Reading an antibody interface with a Paraburkholderia adhesin-like protein

The binder covers a surface of strands and loops, where an arginine-bearing turn lies beside a patch rich in methionine and phenylalanine. This surface belongs to a surface-adhesin protein E-like domain-containing protein from Paraburkholderia, and the binder is an antibody Fv. All structures and outcomes here come from a structural model, so they are plausible predictions that no experiment has checked.

Target sequence: MKKRIVLAMLVASAVAQAAEWQVVSLDATVNSAIEKTMLKRHGSHVLVWERRDYAKLQFTRQGDAYDEALMREDIDCANDTMKFLSMKMTAGGKEVSSVDQETPTMQIQPDSLAYSVERAVCTP

Starting design: VH: EVQLVESGGGLVQPGGSLRLSCAASGFTFSNPAAHWVRQAPGKGLEWVASINLKSGLSSYADSVKGRFTISADTSKNTAYLQMNSLRAEDTAVYYCARVDDDDDEYWGQGTLVTVSS VL: DIQMTQSPSSLSASVGDRVTITCRASQSISNFLAWYQQKPGKAPKLLIYSFNTLQSGVPSRFSGSRSGTDFTLTISSLQPEDFATYYCQQEFDLPWTFGQGTKVEIK

Structure prediction before any mutation:
């Protein structure tokens, strides 16, 4: 039996790394989670990392194939708005592409993925 | 000058097969992708498949998955679309598209595929 | 799948007019929106990618803007060669999807 060295050192390493992912959406095509330990709060704004894991292999226009995206987001809890600050695309845990240009501010719509993120980060 | 030329279209019966080619010239090959997009007569545009030419990794629209295979020959700077088990709803002009190192996108003139009894 | 709803379906305009075409995404697509021009019997031509970046050789009378998930293509002064059908496309998630098109016709 292949006992993962991760099993015994998993508990110690996970605690030592302090990474904590909370799933905010599960879907047959994409799963989304936020990172709980690195939330940064400035007034009504929360900066958060969202990770998306795709069932279907994704492509950039330039042809980079990826199955995971890591997004930096700015959530305004007071006005129910958000924007993406950056996106990193990864395959097999390795970055294959990135976008650093932020979006304009967008209104968060009911029942959207952004709404699930807002509820998770804006609730004390 | 960058040129993309599609070929291999034609008239075929349902259940038949065709192989489309997209030959590129004047293109630096550092951009490793090809995309196929189709347009049914009088209709809009539909993404069909994409491939990374170096890795061979590919993705397909659900409507063609299992019937179409995208591939490439980097030595010939050519992408291919093998279309099997063709249906009437596959009737369209098929375009290929590629992106150069300056993020400029190029399209061929298209090749018509007609699937009819 | 991400739906792209384009409006209007058609419009009539004169040379020199300012023309706007709107495309709404059914969910956030970050900045991954492209605009295409297509003339009858021809391939689509990319005008704008990343919502506001012009492809090389595209005249500066074309511009893109956005408000949230509403994207706009603007032609500041319509020229005779601009009569065509225009499509938006999201490039955020596969399958990439296109709007149904807007036909710009001479008045």
């Amino acid at each position: 039996m292949k006992k993962r060295i991760v099993l015994a050192m998993l508990v110690a390493s996970a605690v030592a790394q302090a990474a904590e992912w909370q799933v905010v959406s599960l879907d047959a095509t994409v799963n989304s989670a936020i990172e709980k330990t690195m939330l940064k709060r400035h007034g009504s704004h929360v900066l958060v990392w969202e990770r998306r894991d795709y069932a279907k292999l994704q492509f950039t226009r330039q042809g980079d194939a990826y199955d995971e995206a890591l997004m930096r987001e700015d959530i305004d809890c007071a006005n129910d708005t958000m924007k993406f600050l950056s996106m990193k695309m990864t395959a097999g845990g390795k970055e294959v592409s990135s976008v650093d240009q932020e979006t304009p501010t967008m209104q968060i719509q009911p029942d959207s993925l952004a709404y699930s993120v807002e509820r998770a980060v804006c609730t004390p | 000058e960058v040129q993309l030329v599609e070929s291999g279209g034609g008239l075929v019966q349902p259940g038949g097969s065709l192989r489309l080619s997209c030959a590129a010239s004047g293109f630096t090959f550092s951009n490793p992708a090809a995309h196929w997009v189709r347009q049914a007569p009088g209709k809009g545009l539909e993404w069909v498949a994409s491939i990374n030419l170096k890795s061979g990794l590919s993705s397909y629209a659900d409507s063609v998955k299992g019937r179409f295979t995208i591939s490439a020959d980097t030595s010939k700077n050519t992408a291919y679309l093998q279309m099997n088990s063709l249906r009437a709803e596959d009737t369209a002009v098929y375009y290929c598209a590629r992106v150069d190192d300056d993020d400029d996108e190029y399209w061929g003139q298209g090749t018509l595929v007609t699937v009819s009894s | 799948d991400i739906q792209m709803t384009q409006s209007p379906s058609s419009l009539s305009a004169s040379v020199g007019d300012r023309v706007t075409i709107t495309c709404r995404a059914s969910q956030s697509i970050s900045n991954f929106l492209a605009w295409y021009q297509q003339k009858p019997g021809k391939a689509p031509k990319l005008l704008i990618y990343s919502f506001n970046t012009l492809q090389s050789g595209v005249p500066s009378r074309f511009s893109g803007s956005r408000s949230g998930t509403d994207f706009t293509l603007t032609i500041s002064s319509l020229q005779p060669e601009d009569f065509a059908t225009y499509y938006c496309q999201q490039e955020f998630d596969l399958p990439w999807t296109f709007g149904q098109g807007t036909k710009v016709e001479i008045k």

Binder residues carry H: for the heavy chain or L: for the light chain, and target residues have no prefix. Numbering runs sequentially along each chain and follows no antibody scheme.

What happens when H:His35Glu and H:Val99Asn are made together? Predicted affinity falls sharply, and the variant cannot be placed reliably on the target. In the starting design, H:His35 in CDR-H1 hydrogen-bonds to the backbone of Arg61, while H:Val99 in CDR-H3 rests against Arg61 and Gln62. Glutamate cannot normally donate a hydrogen bond, and asparagine replaces a nonpolar surface with a polar one, so either mutation could be responsible.

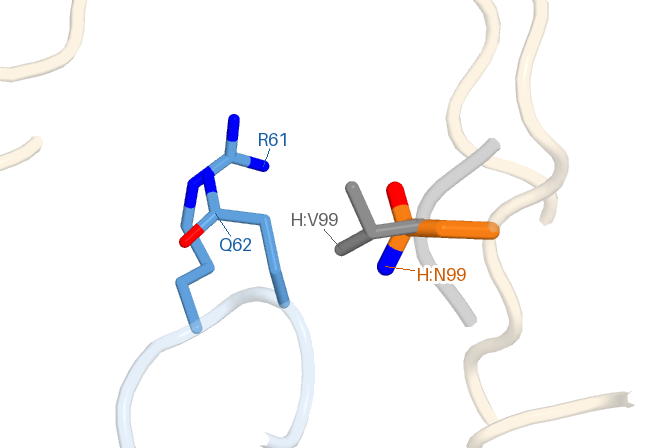
H:Val99Asn is overlaid on the earlier pose beside Arg61 and Gln62, with the old side chain gray, the new one orange and target residues blue. Only one of the repeated predictions is pictured each time, with dashes for its possible hydrogen bonds; the text follows the consensus of the predictions, so the two can differ.

How does the charge reversal H:Glu105Lys in CDR-H3 fare? It underperforms the starting design in silico. The glutamate forms a salt bridge with Arg61, whereas lysine brings a positive charge close to it, making repulsion a likely cause. Nearby contacts also shift: H:Asn31 gains a hydrogen bond to the Arg61 backbone, and H:His35 loses its own.

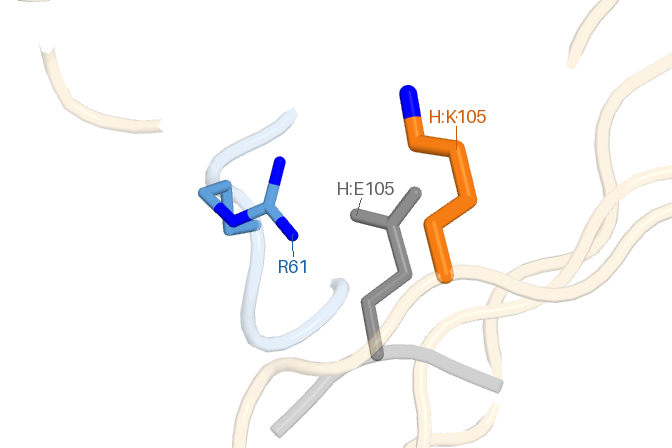
H:Glu105Lys is shown with the target's Arg61.

What does L:Ser30Lys do in CDR-L1? It is predicted to destabilize the complex severely. The small serine sits against Phe84, and with lysine no trustworthy binding arrangement emerges. A long, charged side chain probably fits poorly at this largely hydrophobic spot.

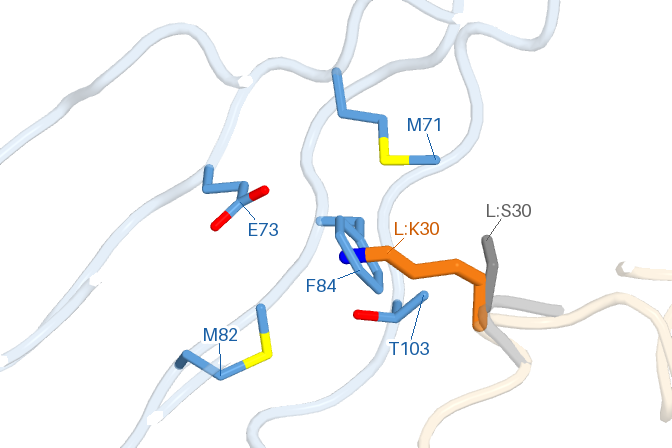
L:Ser30Lys is overlaid on the earlier pose near Met71, Glu73, Met82, Phe84 and Thr103.

What if two aromatic residues become aliphatic, through L:Tyr49Met and L:Trp96Leu? Predicted affinity is far lower than at the start. The framework residue L:Tyr49 lies against Arg61, and L:Trp96 in CDR-L3 spans Phe59, Thr60 and Arg61. Losing these broad rings may leave the turn poorly supported, although the variant's position is uncertain and the two effects cannot be separated.

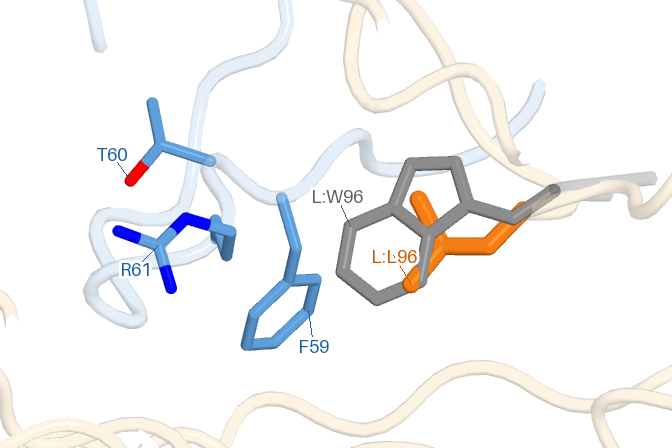
L:Trp96Leu is superimposed on the earlier pose with Phe59, Thr60 and Arg61.

Does moving a side-chain branch, as H:Leu57Ile does in CDR-H2, make a difference? The mutation is expected to reduce affinity. The leucine contacts the target's Leu57 and Ala65, while isoleucine keeps Ala65 and trades Leu57 for Phe59. The hydrogen bond from the H:Tyr60 backbone to Lys56 also disappears, suggesting that the new shape alters how this stretch sits.

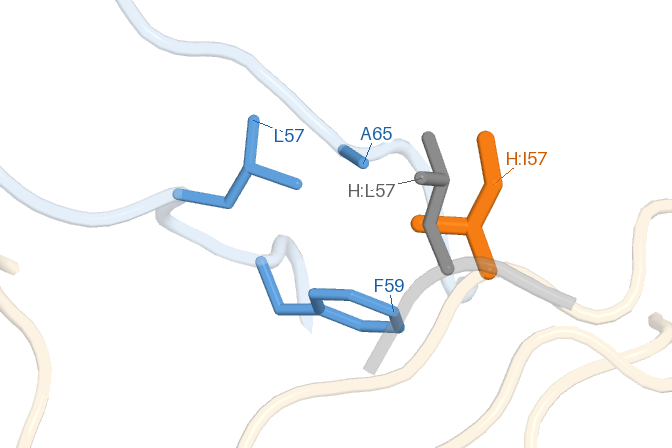
H:Leu57Ile appears beside the target's Leu57, Phe59 and Ala65.

What about H:Leu57Phe combined with H:His35Leu? This variant underperforms by a wide margin in silico and has no dependable pose. Leucine cannot reproduce the hydrogen bond from H:His35 to the Arg61 backbone, and phenylalanine may crowd the space by the target's Leu57 and Ala65. Neither explanation is tested alone.

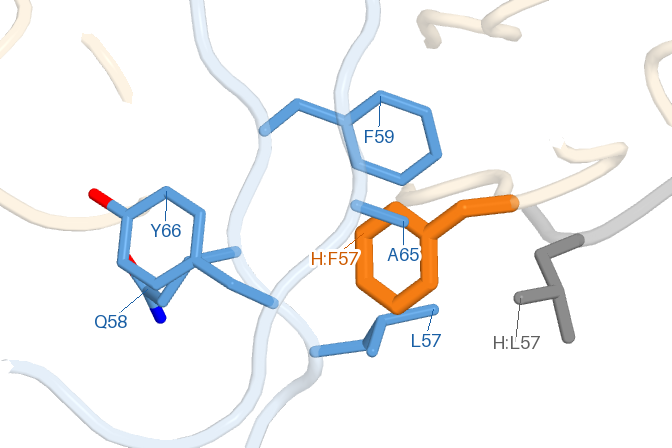
H:Leu57Phe is overlaid on the earlier pose among Leu57, Gln58, Phe59, Ala65 and Tyr66.

How does the complex respond to L:Glu91Phe in CDR-L3? Predicted affinity is essentially unchanged, and the starting design remains the best design so far. The salt bridge from L:Glu91 to Arg61 goes, but the ring still lies against the arginine, and L:Phe32 gains contact with Met89. Aromatic rings pair well with arginine, so packing may make up for the lost charge.

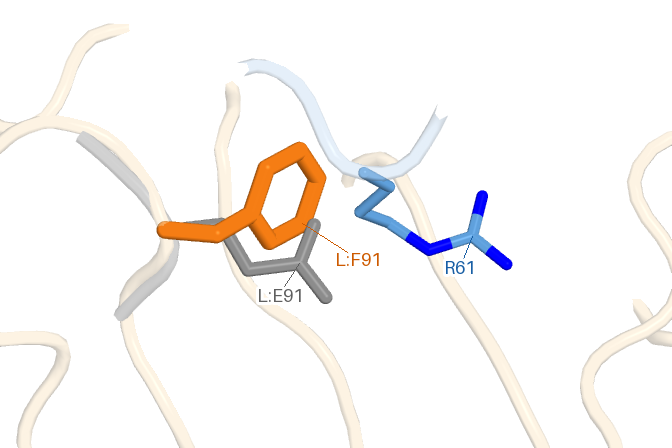
L:Glu91Phe is drawn next to Arg61.

What follows from pairing H:Leu57Asp with L:Asp93Asn? Predicted affinity rises, and both mutations are carried forward. The contacts do not explain the gain: H:Asp57 meets the target's Leu57 and Ala65 as leucine does, and L:Asn93 in CDR-L3 only grazes Tyr54 and Gln58, like the aspartate it replaces. Neither mutation can take the credit alone.

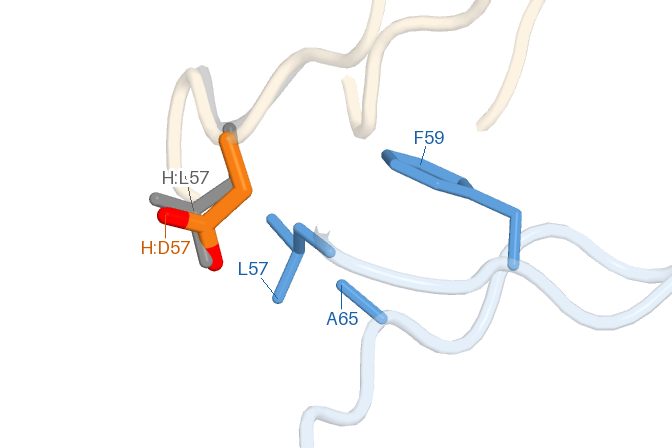
H:Leu57Asp is shown with the target's Leu57, Phe59 and Ala65.

On this new background, what do L:Asn31Lys and L:Leu94Asp do? They are expected to reduce affinity greatly, and the binder's placement becomes unreliable. In the best design so far, L:Asn31 in CDR-L1 hydrogen-bonds to the Glu102 backbone. L:Leu94 in CDR-L3 nestles against Gln58 and Phe59 and bonds to Gln58 through its own backbone. Burying aspartate against Phe59 would probably be costly, and lysine may also forfeit the asparagine's bond.

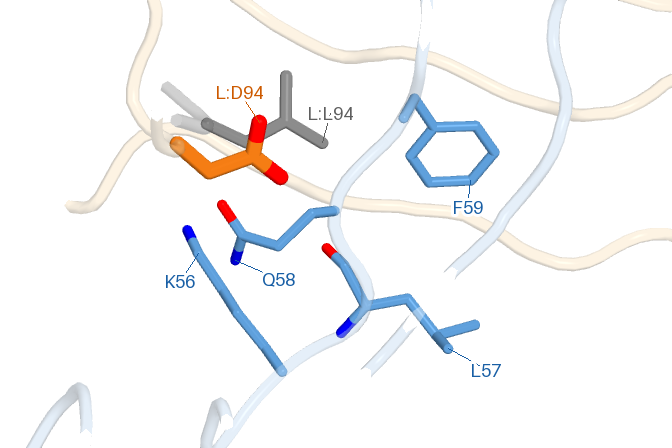
L:Leu94Asp appears with Lys56, Leu57, Gln58 and Phe59.

What if one ring is added and another removed, with H:Ser50Tyr and L:Trp96Ser? Predicted affinity drops steeply, with no convincing bound arrangement. Both original residues touch Phe59, H:Ser50 doing so from CDR-H2. Tyrosine may be too large for the serine's place, while serine could hardly cover the tryptophan's reach from Phe59 to Arg61.

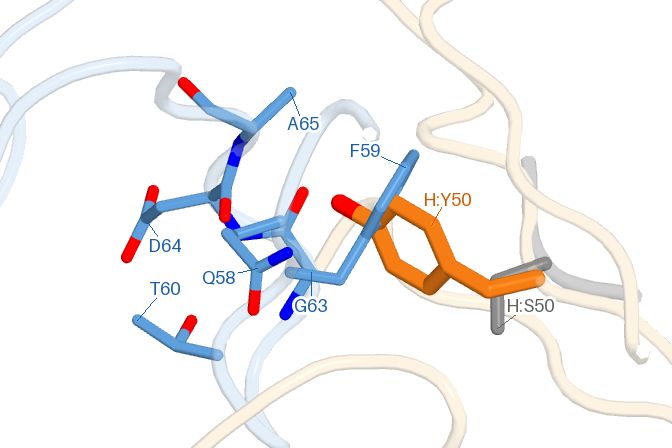
H:Ser50Tyr is laid over the earlier pose near Gln58, Phe59, Thr60, Gly63, Asp64 and Ala65.

Where do H:His35Gln and H:Ser59Gly leave the design? It performs about as well in silico as the best design so far, and the pair is not kept. H:Gln35 makes no lasting target contact. H:Gly59 in CDR-H2 gives up the serine's hydrogen bond to the target's Leu57 backbone and merely brushes Phe59. New contacts from H:Ala33 to Gln62 and from H:Asp57 to Phe59 may compensate, or the lost bonds may contribute little.

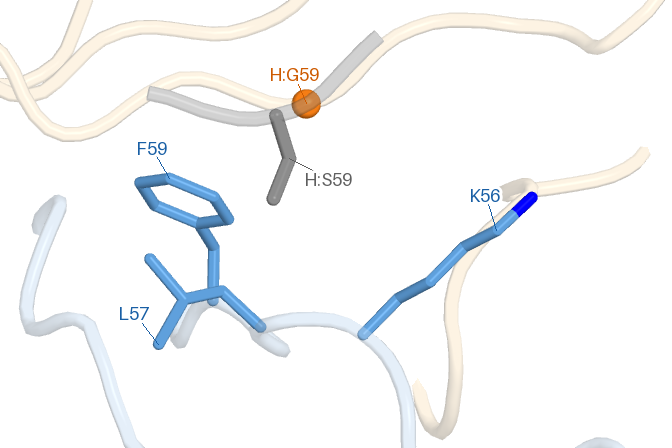
H:Ser59Gly is drawn with Lys56, Leu57 and Phe59.

How do two larger hydrophobic residues in CDR-H2, H:Asn52Met and H:Ser58Phe, compare? Together they are predicted to destabilize the complex strongly. H:Asn52 hydrogen-bonds to the Gly63 backbone, whereas methionine only skims Phe59 and Gly63. H:Phe58 hardly reaches the target, just like the serine, and L:Phe92 loses contact with Met71. The variant appears to surrender a specific bond without gaining useful packing.

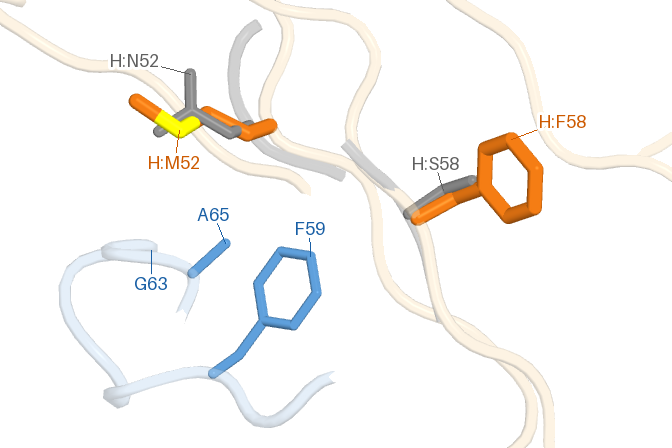
H:Asn52Met and H:Ser58Phe are shown near Phe59, Gly63 and Ala65.

What is the effect of L:Ser28Ile in CDR-L1? The variant outperforms the best design so far in silico and takes its place. Serine scarcely reaches Phe84 and Met106, but isoleucine settles against both and against Met82. The gain probably comes from covering this hydrophobic patch with a nonpolar side chain.

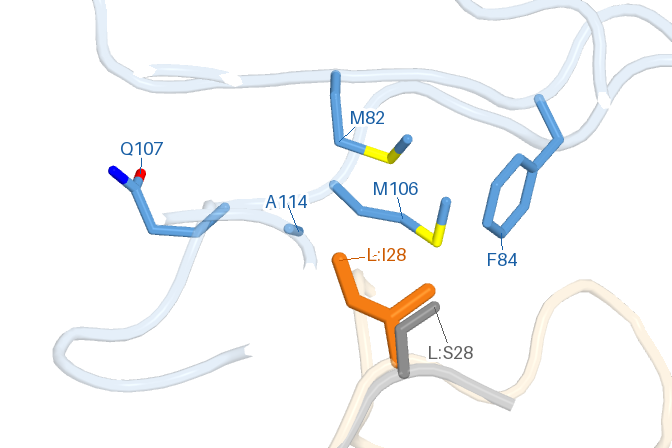
L:Ser28Ile appears among Met82, Phe84, Met106, Gln107 and Ala114.

And what comes of L:Ser30Pro together with L:Phe51Met? Predicted affinity is higher, so both are kept. Proline preserves the contact with Phe84, while neither residue at the CDR-L2 position steadily touches the target. L:Asn31 leaves Thr103 and hydrogen-bonds to Gln101 and the Glu102 backbone, and L:Phe92 loses contact with Phe84. Proline may hold CDR-L1 in a favorable shape, but an indirect effect of L:Met51 is also possible.

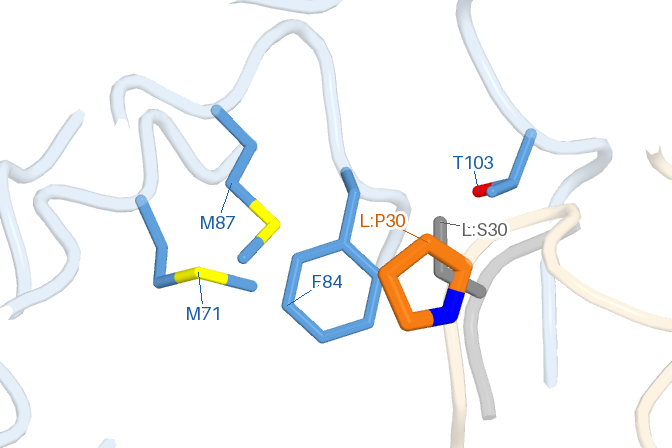
L:Ser30Pro is shown with Met71, Phe84, Met87 and Thr103.

What does exchanging one aromatic residue for another, L:Trp96Tyr, bring? Predicted affinity falls. Tyrosine makes a hydrogen bond to the Phe59 backbone but lacks the tryptophan's packing across Phe59, Thr60 and Arg61. H:His35 also loses its bond to Arg61, and H:Ser59 its contact with Phe59. This single mutation suggests that the larger ring is worth more here than the new bond.

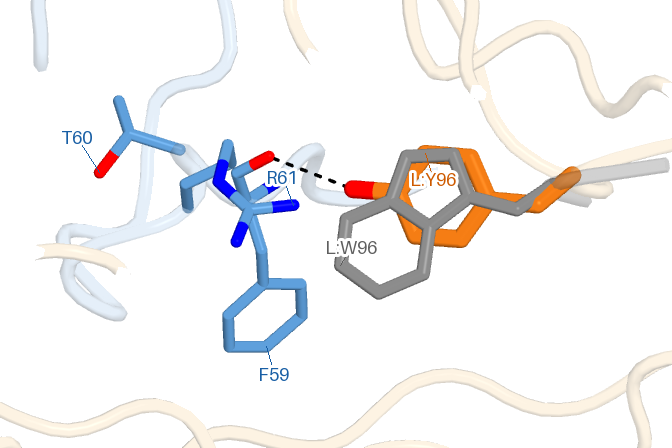
L:Trp96Tyr is drawn beside Phe59, Thr60 and Arg61.

How does H:Glu105Asp fare alongside L:Trp96Gln? The pair underperforms heavily in silico. Aspartate retains the salt bridge to Arg61, and H:Asp103 adds another, yet glutamine makes no consistent target contact. The missing tryptophan is the likelier cause, in keeping with its other replacements, though the shorter acid may contribute.

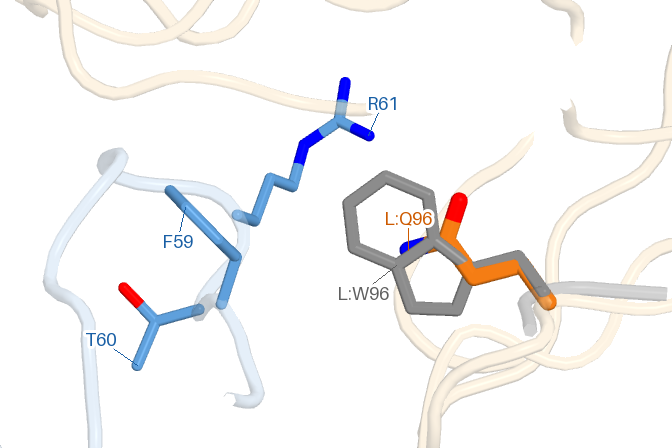
L:Trp96Gln is shown with Phe59, Thr60 and Arg61.

The best design overall carries H:Leu57Asp, L:Ser28Ile, L:Ser30Pro, L:Phe51Met and L:Asp93Asn. Its predicted affinity is far higher than the starting design's, and its interface is modelled with confidence. In this complex, L:Asn93 hydrogen-bonds to Tyr54 and Gln58, which it only grazes when first introduced.

Final design: VH: EVQLVESGGGLVQPGGSLRLSCAASGFTFSNPAAHWVRQAPGKGLEWVASINLKSGDSSYADSVKGRFTISADTSKNTAYLQMNSLRAEDTAVYYCARVDDDDDEYWGQGTLVTVSS VL: DIQMTQSPSSLSASVGDRVTITCRASQIIPNFLAWYQQKPGKAPKLLIYSMNTLQSGVPSRFSGSRSGTDFTLTISSLQPEDFATYYCQQEFNLPWTFGQGTKVEIK

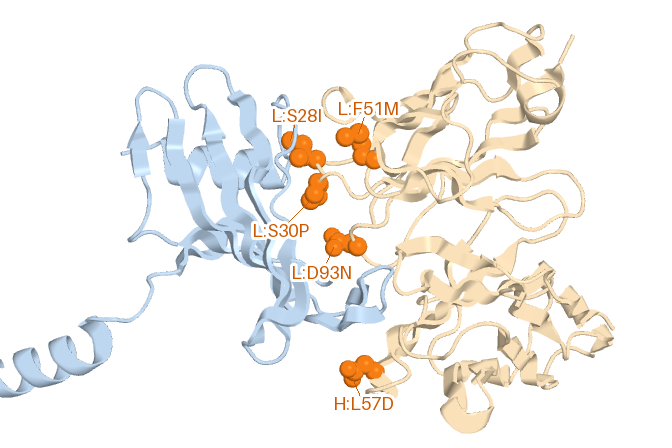
The whole final complex shows the target in pale blue and the binder in pale orange, with side chains that differ from the start as orange spheres.

Against this target, the predictions favor a binder that holds two areas. Along the turn from Phe59 to Gly63, they favor the broad ring of L:Trp96 and a negative charge at H:Glu105 facing Arg61. They also support keeping nonpolar L:Leu94 and H:Val99, small H:Ser50 and hydrogen-bonding H:Asn52, although that evidence comes only from paired mutations. Some polar contacts look replaceable, since L:Glu91Phe, and H:His35Gln with H:Ser59Gly, leave predicted affinity about level.

On the hydrophobic patch around Phe84, the predictions favor compact nonpolar residues: L:Ile28 against Met82, Phe84 and Met106, and L:Pro30, tested only with L:Met51. Elsewhere, H:Asp57 and L:Asn93 are favored as a pair. The changes they argue against are shrinking L:Trp96, placing lysine beside Arg61 or Phe84 and, less certainly, putting an acid in place of L:Leu94 or adding bulky side chains to CDR-H2.